# Design review: an antibody Fv against small nuclear ribonucleoprotein G

Target, eukaryotic small nuclear ribonucleoprotein G: MSKAHPPELKKFMDKKLSMKLNGGRHVQGILRGFDPFMNLVIDECVEMATSGQQNNIGMVVIRGSSIIMLEALQRV

Starting Fv: VH: EVQLVQSGAEVKKPGSSVKVSCKASGYTSTFAVNHWVRQAPGQGLEWIGEILPLNGYTKYNQKFKDRATLTVDKSTSTAYMELSSLRSEDTAVYYCARGDVSYSPLAMAVWGQGTLVTVSS VL: DIQMTQSPSSVSASVGDRVTITCKASQSISNNLAWYQQKPGKSPKLLIYKGNNLQSGVPSRFSDSGSGTDFTLTISSLQPEDFATYFCQQYARSTVTFGGGTKVEIK

Predicted structure:
Amino acid sequence: MSKAHPPELKKFMDKKLSMKLNGGRHVQGILRGFDPFMNLVIDECVEMATSGQQNNIGMVVIRGSSIIMLEALQRV
Amino acid sequence: EVQLVQSGAEVKKPGSSVKVSCKASGYTSTFAVNHWVRQAPGQGLEWIGEILPLNGYTKYNQKFKDRATLTVDKSTSTAYMELSSLRSEDTAVYYCARGDVSYSPLAMAVWGQGTLVTVSS
Amino acid sequence: DIQMTQSPSSVSASVGDRVTITCKASQSISNNLAWYQQKPGKSPKLLIYKGNNLQSGVPSRFSDSGSGTDFTLTISSLQPEDFATYFCQQYARSTVTFGGGTKVEIK
């Protein structure tokens, strides 16, 4: 899986992303928008439990400061 | 503190189009999703679609995707819903509604007053 | 699409009664459900969002219970201003759907 730096977010529009967040949380979803501070609008967001269970959480705003790692699940 | 004010009632003929406006007053976030929902007389609520003011991203109920167009003018904080090829069954009150990022963008925390669109020959 | 089945379609009740309204989702929506109150001639009003979070100004007699697919709105002691139609809404997926509504009428 390739990693991308925050300034390259335009390439990831409408692509499915995997994100590791503060507190050990892992989410996946489709990038629908962002601002210069890396606040993201993520659609069809799913939280990945350590058990393998997937919890649908819908559309969310992810604060840029809570993102530890971000990678595309699709080639950009 | 956010208020949504919609344009006035419209009477339209079958086959025509209508464009309803929804102006937001007070502070609004471009991350807060604008929704459009309609309610035919005596019926329930039917979601038409949504638009993200941040970048104009839209989603539509499949039923409406060929006839509805959602737009936003960020400079005036005004959302628009245009519905084309009107039929009598499109007679309804059309609401705009807005999410709040502190809740969920998709829970409709604020609603406009509604716009009655009547389609009759 | 996730279908929301709301029941009953109407209920007759007296002031002071406990009223329950159910919504069932066709697939799990976790706790991504909202409840709305609508009085005749008025816009819907958000009551409850994302589990049992009451919107500002909503009395504590309103509550939600459930998760996954089955949800219940409870009005613990019905007041005169609570006679209205109630709708549930799911927002767990990319599209939004509403339940068919429940009219709460004076008995």
């Amino acid at each position: 899986m390739s990693k991308a730096h925050p300034p390259e977010l335009k390439k990831f529009m409408d692509k499915k992303l995997s994100m590791k967040l503060n507190g050990g949380r892992h989410v996946q979803g489709i990038l629908r928008g962002f601002d210069p501070f890396m606040n993201l609008v993520i659609d069809e967001c799913v939280e990945m439990a350590t058990s393998g269970q997937q919890n649908n959480i819908g559309m969310v705003v992810i604060r840029g400061s809570s993102i530890i790692m971000l990678e595309a699940l699709q080639r950009v | 503190e956010v208020q949504l004010v919609q344009s006035g009632a419209e009477v339209k003929k079958p086959g025509s189009s209508v464009k309803v406006s929804c102006k937001a007053s007070g502070y609004t976030s471009t991350f807060a999703v604008n929704h459009w929902v309609r309610q035919a007389p005596g019926q329930g609520l039917e979601w038409i679609g949504e638009i993200l003011p941040l970048n104009g991203y839209t989603k539509y109920n499949q039923k409406f995707k060929d006839r509805a167009t959602l737009t936003v003018d960020k400079s005036t904080s005004t959302a628009y819903m245009e519905l084309s090829s009107l039929r009598s069954e499109d007679t309804a009150v059309y609401y705009c509604a807005r999410g709040d990022v502190s809740y969920s963008p998709l829970a409709m925390a604020v609603w406009g007053q509604g716009t009655l669109v009547t389609v009759s020959s | 699409d996730i279908q929301m089945t709301q029941s009953p379609s109407s209920v007759s009740a007296s002031v002071g009664d406990r009223v329950t309204i159910t919504c069932k989702a066709s697939q799990s929506i976790s706790n991504n459900l909202a409840w709305y109150q609508q009085k005749p001639g008025k816009s819907p009003k958000l009551l409850i969002y994302k589990g049992n979070n009451l919107q500002s100004g909503v009395p504590s007699r309103f509550s939600d219970s459930g998760s996954g697919t089955d949800f219940t709105l409870t009005i613990s002691s019905l007041q005169p201003e609570d006679f209205a139609t109630y709708f549930c809404q799911q927002y767990a997926r990319s599209t939004v759907t509403f339940g068919g509504g429940t009219k709460v009428e004076i008995k």

The site lay mostly on the target's strands, with hydrophobic Val41, Met59 and Val61 accompanied by charged Arg32, Asp35, Asp43, Glu44 and Arg63. Initially, heavy Phe31, Leu52 and Leu106 covered these hydrophobic residues, and heavy Leu54 rested on target Gly33 and Phe34. Heavy Asn55 and Tyr57 engaged target Arg32, heavy Lys59 paired with target Asp43, and light Asn32 reached target Asn56.

Antibody residues are marked heavy or light and numbered sequentially along each chain. All structures and binding outcomes here were predicted by computer rather than measured.

## Heavy Tyr57 to Lys and heavy Ser104 to Thr

Changing heavy Tyr57 to Lys and heavy Ser104 to Thr made predicted affinity fall sharply. The tyrosine had lain against target Arg32 and hydrogen-bonded to it, while the serine only grazed target Met59. The variant could not be placed reliably. Trading a ring for a positive charge beside arginine was a plausible cause, though the changes were not separated.

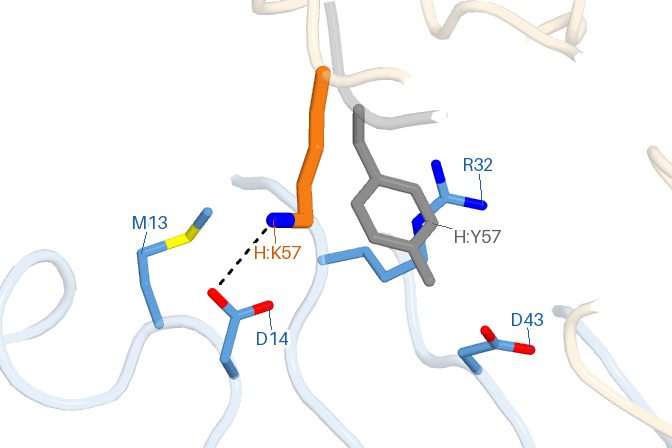
Heavy Tyr57 to Lys, with the old side chain gray, the new one orange, and target Met13, Asp14, Arg32 and Asp43 blue. In every panel, a dashed line is a polar contact in that particular model; the description keeps to bonds found in a majority of the models.

## Heavy Asn55 to Asp

With heavy Asn55 changed to Asp, the Fv was predicted to bind far worse. This CDR-H2 asparagine had hydrogen-bonded to the backbone of target Arg32, and the variant had no dependable binding geometry. Aspartate is similar in shape but lacks the amide's hydrogen-bond donor, which the backbone may have required.

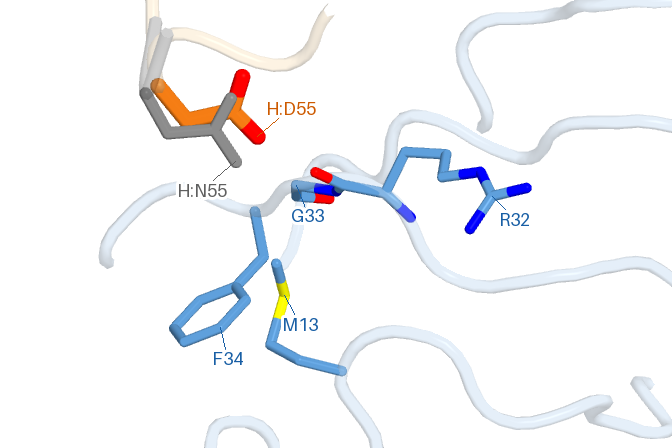
Heavy Asn55 to Asp, overlaid on the parent's pose near target Met13, Arg32, Gly33 and Phe34.

## Heavy Leu106 to Arg

Predicted affinity rose when heavy Leu106 became Arg. Like leucine, the CDR-H3 arginine lay against target Met59, but it also formed a salt bridge with target Asp43, which heavy Lys59 gave up. Its long aliphatic stem and charged tip apparently suited this boundary between nonpolar and acidic surfaces. The variant became the parent sequence, the base for further changes.

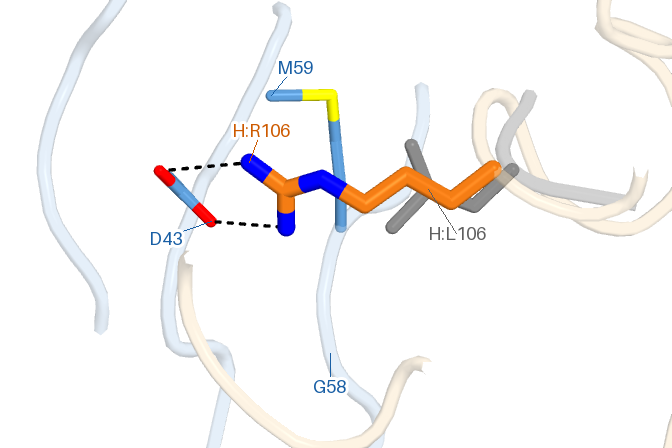
Heavy Leu106 to Arg beside target Asp43, Gly58 and Met59.

## Light Arg93 to Lys

Changing light Arg93 to Lys left predicted binding about level. Arginine had skimmed target Asp43 and Asn56, and lysine similarly skimmed Asp43 and Glu44. Neither made a firm contact, and the parent sequence kept arginine.

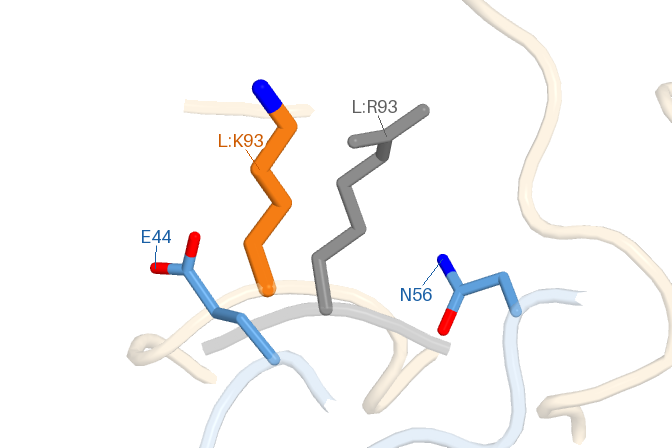
Light Arg93 to Lys near target Glu44 and Asn56.

## Light Ser28 to Arg

Light Ser28 to Arg made little difference in silico and was not retained. Neither residue contacted the target consistently, so the added CDR-L1 charge presumably had no partner.

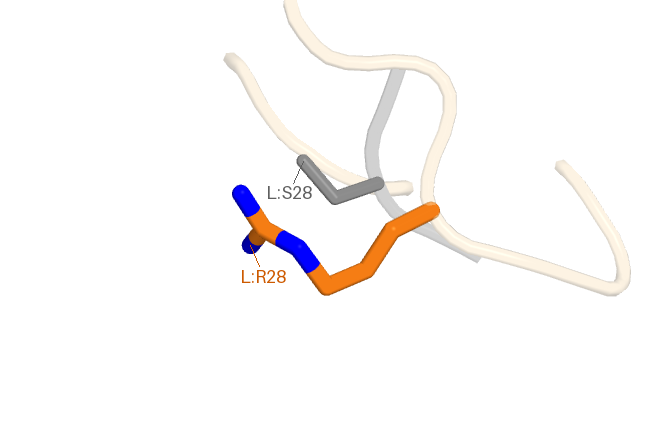
Light Ser28 to Arg, with no target residue near enough to draw.

## Light Asn32 to Leu

Replacing light Asn32 with Leu gave a variant that was predicted to bind better. Asparagine had hydrogen-bonded to the backbone of target Asn56 and leaned on Ile57. Leucine nestled against both, while light Ser30 took up a bond to that backbone and the backbone of light Ala92 also bonded to target Asn56. The gain may have reflected this combination of packing and rearranged bonds. Leucine joined the parent sequence.

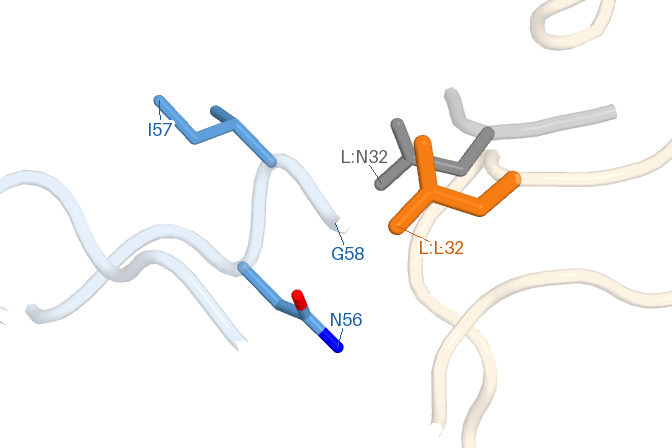
Light Asn32 to Leu beside target Asn56, Ile57 and Gly58.

## Heavy Leu52 to Tyr and heavy Arg106 to Gly

Together, heavy Leu52 to Tyr and heavy Arg106 to Gly were expected to hurt badly. Leucine had covered target Val41, and arginine had engaged target Asp43 and Met59. No credible complex emerged for the variant. Glycine could not supply the salt bridge and tyrosine may have crowded the valine, so either could have been responsible.

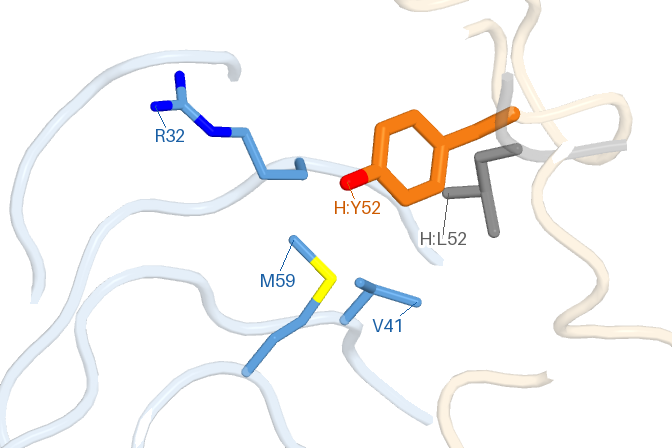
Heavy Leu52 to Tyr among target Arg32, Val41 and Met59.

## Light Leu32 to Thr

Predicted affinity held roughly steady with light Leu32 changed to Thr. Threonine kept the contact with target Ile57 but not Asn56, and the light Ala92 hydrogen bond disappeared. New packing by light Ser30 against target Asn56 and light Ser94 against target Glu44 may have compensated. Leucine stayed.

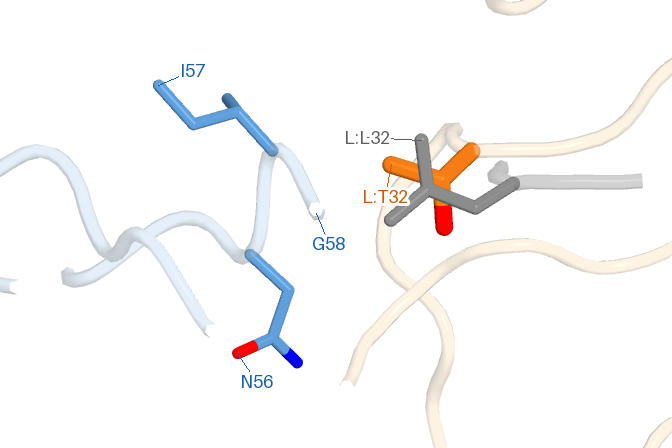
Light Leu32 to Thr with target Asn56, Ile57 and Gly58.

## Light Ser94 to Gly

Light Ser94 to Gly performed about like its parent in silico. Serine had hydrogen-bonded to target Asp43 and Glu44, which glycine hardly reached. Those bonds seemed to add little, perhaps because water could replace them. The change was not kept.

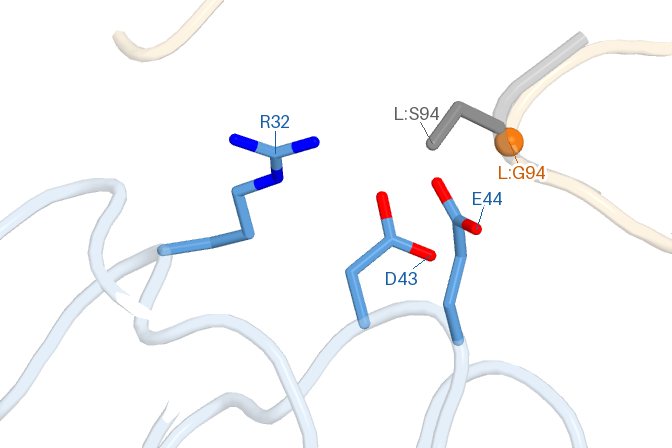
Light Ser94 to Gly near target Arg32, Asp43 and Glu44.

## Light Leu32 to Phe

Changing light Leu32 to Phe was expected neither to help nor to hurt appreciably. The ring extended leucine's contact with target Asn56 and Ile57 to Gly58, and heavy-chain packing shifted. However, light Ser30 and Ala92 lost their hydrogen bonds to target Asn56. Gains and losses apparently cancelled, and the parent sequence stood.

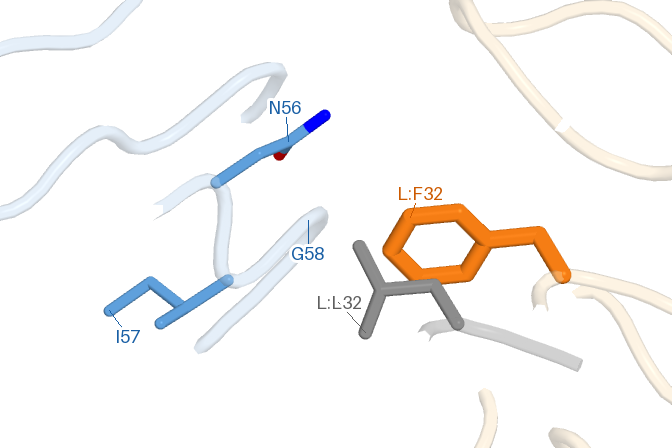
Light Leu32 to Phe alongside target Asn56, Ile57 and Gly58.

## Heavy Leu52 to Glu

Predicted affinity fell steeply when heavy Leu52 became Glu. Glutamate abandoned target Val41 and only brushed Arg32. Heavy Leu54 shifted from target Gly33 and Phe34 to Asp35, and heavy Asn55 lost its bond to the target backbone. A charge at this hydrophobic contact seemed to unsettle much of CDR-H2.

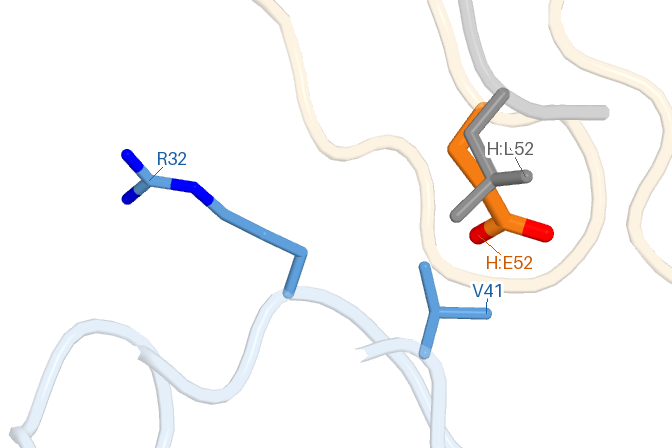
Heavy Leu52 to Glu near target Arg32 and Val41.

## Heavy Phe31 to Ser

Heavy Phe31 to Ser underperformed in silico. The CDR-H1 ring had spanned target Asp35, Asn39, Val41 and Val61, whereas serine made only glancing contact with the valines. It was probably too small and polar to cover them.

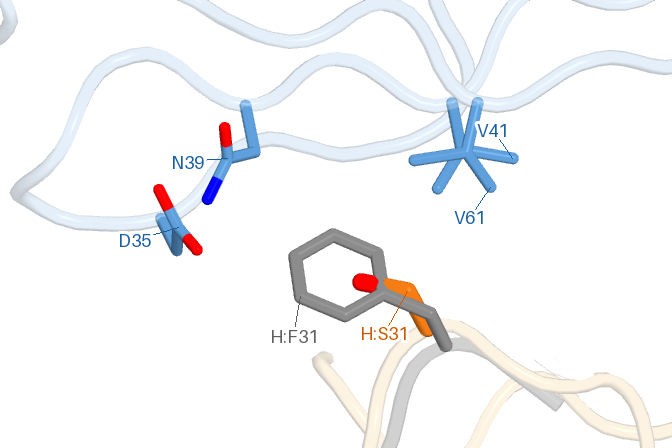
Heavy Phe31 to Ser with target Asp35, Asn39, Val41 and Val61.

## Heavy Leu52 to Asp

The heavy Leu52 to Asp variant was predicted to bind much worse. Leucine had sat against target Val41, but with aspartate the Fv's placement became uncertain. As with glutamate, the likely problem was the cost of burying a carboxylate against a nonpolar side chain.

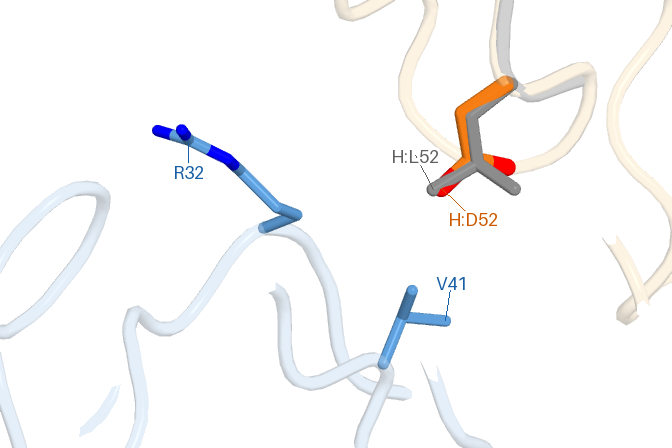
Heavy Leu52 to Asp, superimposed on the parent's pose beside target Arg32 and Val41.

## Heavy Leu52 to Phe and heavy Asn55 to Ser

Combining heavy Leu52 to Phe with heavy Asn55 to Ser lowered predicted affinity greatly. Phenylalanine kept contact with target Val41 and added Met59, and serine preserved the bond to the Arg32 backbone, so the local contacts did not explain the drop. Elsewhere, heavy Leu54 left target Gly33, and light Ser30 and Ala92 lost their bonds to target Asn56. The Fv may have shifted, but neither change could be blamed alone.

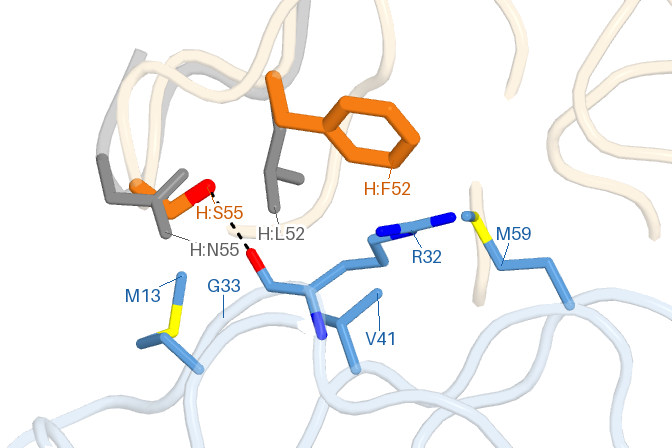
Heavy Leu52 to Phe and Asn55 to Ser amid target Met13, Arg32, Gly33, Val41 and Met59.

## Heavy Phe31 to Asp

Changing heavy Phe31 to Asp was expected to hurt. Of the ring's contacts, only target Val61 remained. Repulsion from target Asp35 was possible, but lost coverage would account for both this result and that of serine.

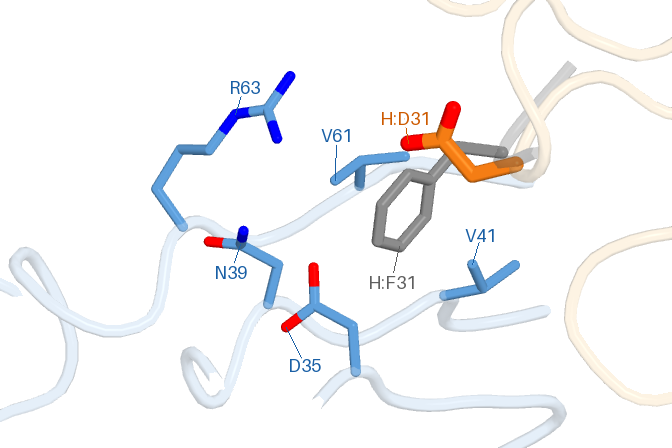
Heavy Phe31 to Asp near target Asp35, Asn39, Val41, Val61 and Arg63.

## Heavy Tyr57 to Phe

Heavy Tyr57 to Phe left predicted affinity essentially unchanged. The ring still lay against target Arg32, although the hydrogen bond vanished and the like charge of heavy Lys59 came near that arginine. This suggested that the ring mattered more than the hydroxyl. Tyrosine was retained.

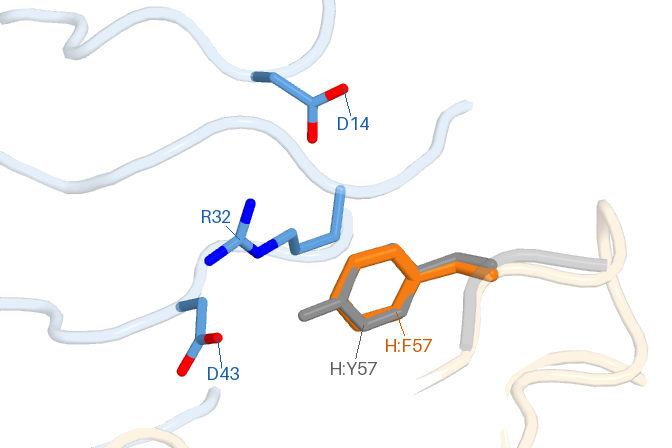
Heavy Tyr57 to Phe beside target Asp14, Arg32 and Asp43.

## Heavy Ser102 to Glu and heavy Pro105 to Gly

The variant with heavy Ser102 to Glu and heavy Pro105 to Gly outperformed its parent in silico. Serine had lacked a stable contact, whereas glutamate lay against target Val61 and formed a salt bridge with Arg63. Glycine largely gave up proline's contact with target Met59, but heavy Val101 settled onto target Met59 and Val60. The backbone of light Ser94 also bonded to target Glu44. Charge pairing, a more flexible CDR-H3 or both could have contributed, and the changes entered the parent sequence together.

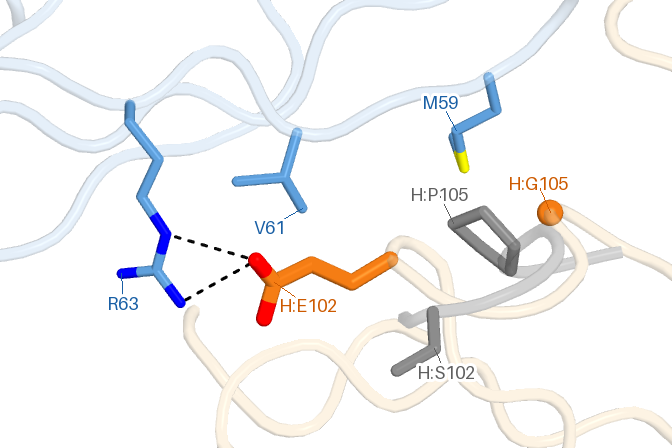
Heavy Ser102 to Glu and Pro105 to Gly with target Met59, Val61 and Arg63.

## Heavy Tyr57 to Trp

With heavy Tyr57 changed to Trp, the Fv was predicted to bind about equally well. Tryptophan stayed against target Arg32 but hydrogen-bonded to target Asp14 instead, again suggesting that aromatic packing was what counted. The change was not adopted.

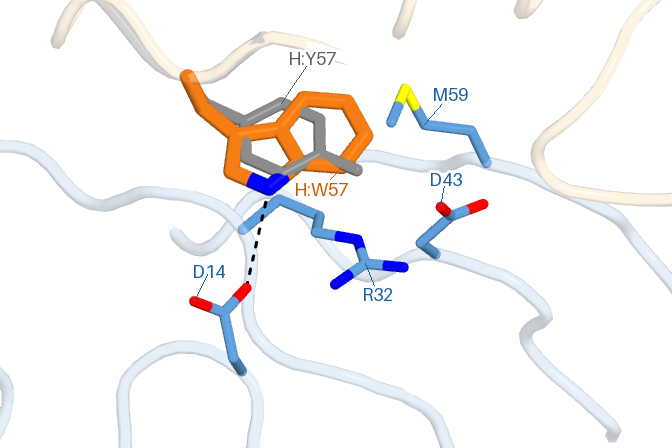
Heavy Tyr57 to Trp among target Asp14, Arg32, Asp43 and Met59.

## The resulting design and the target's preferences

Best design overall: VH: EVQLVQSGAEVKKPGSSVKVSCKASGYTSTFAVNHWVRQAPGQGLEWIGEILPLNGYTKYNQKFKDRATLTVDKSTSTAYMELSSLRSEDTAVYYCARGDVEYSGRAMAVWGQGTLVTVSS VL: DIQMTQSPSSVSASVGDRVTITCKASQSISNLLAWYQQKPGKSPKLLIYKGNNLQSGVPSRFSDSGSGTDFTLTISSLQPEDFATYFCQQYARSTVTFGGGTKVEIK

It carried heavy Ser102 to Glu, Pro105 to Gly and Leu106 to Arg, plus light Asn32 to Leu. It was predicted to bind far better than the starting Fv, and its interface was modelled with confidence.

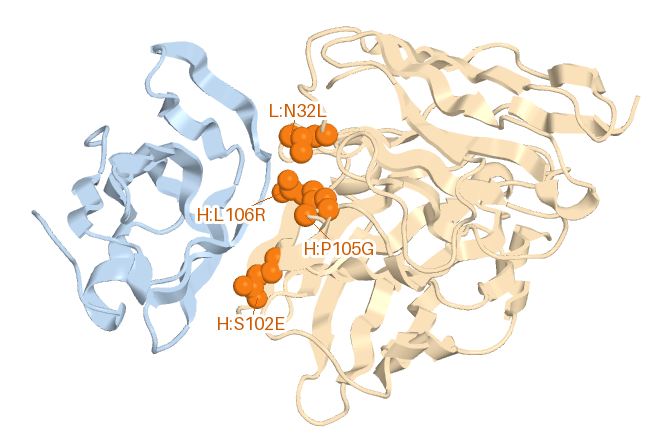
The whole final complex, with the target pale blue, the Fv pale orange and side chains that differ from the start as orange spheres.

The predictions favored hydrophobic cover over target Val41 and Val61, from a large ring at heavy 31 and leucine at heavy 52. At target Arg32, they favored asparagine at heavy 55 for the backbone and an aromatic residue at heavy 57, where Tyr, Phe and Trp were comparable. They also favored long side chains that both packed and paired charges: heavy Arg106 with target Met59 and Asp43, and heavy Glu102, tested only alongside heavy Gly105, with target Val61 and Arg63.

At light 32, leucine against target Asn56 and Ile57 was preferred to asparagine, with Thr and Phe about as good as leucine. The changes tried at light 28, 93 and 94 offered no predicted gain. The clearest choices to avoid were acids at heavy 52, aspartate at heavy 55 and small polar residues at heavy 31. Aromatics at heavy 52 and lysine at heavy 57 were also suspect, although they appeared only in paired changes.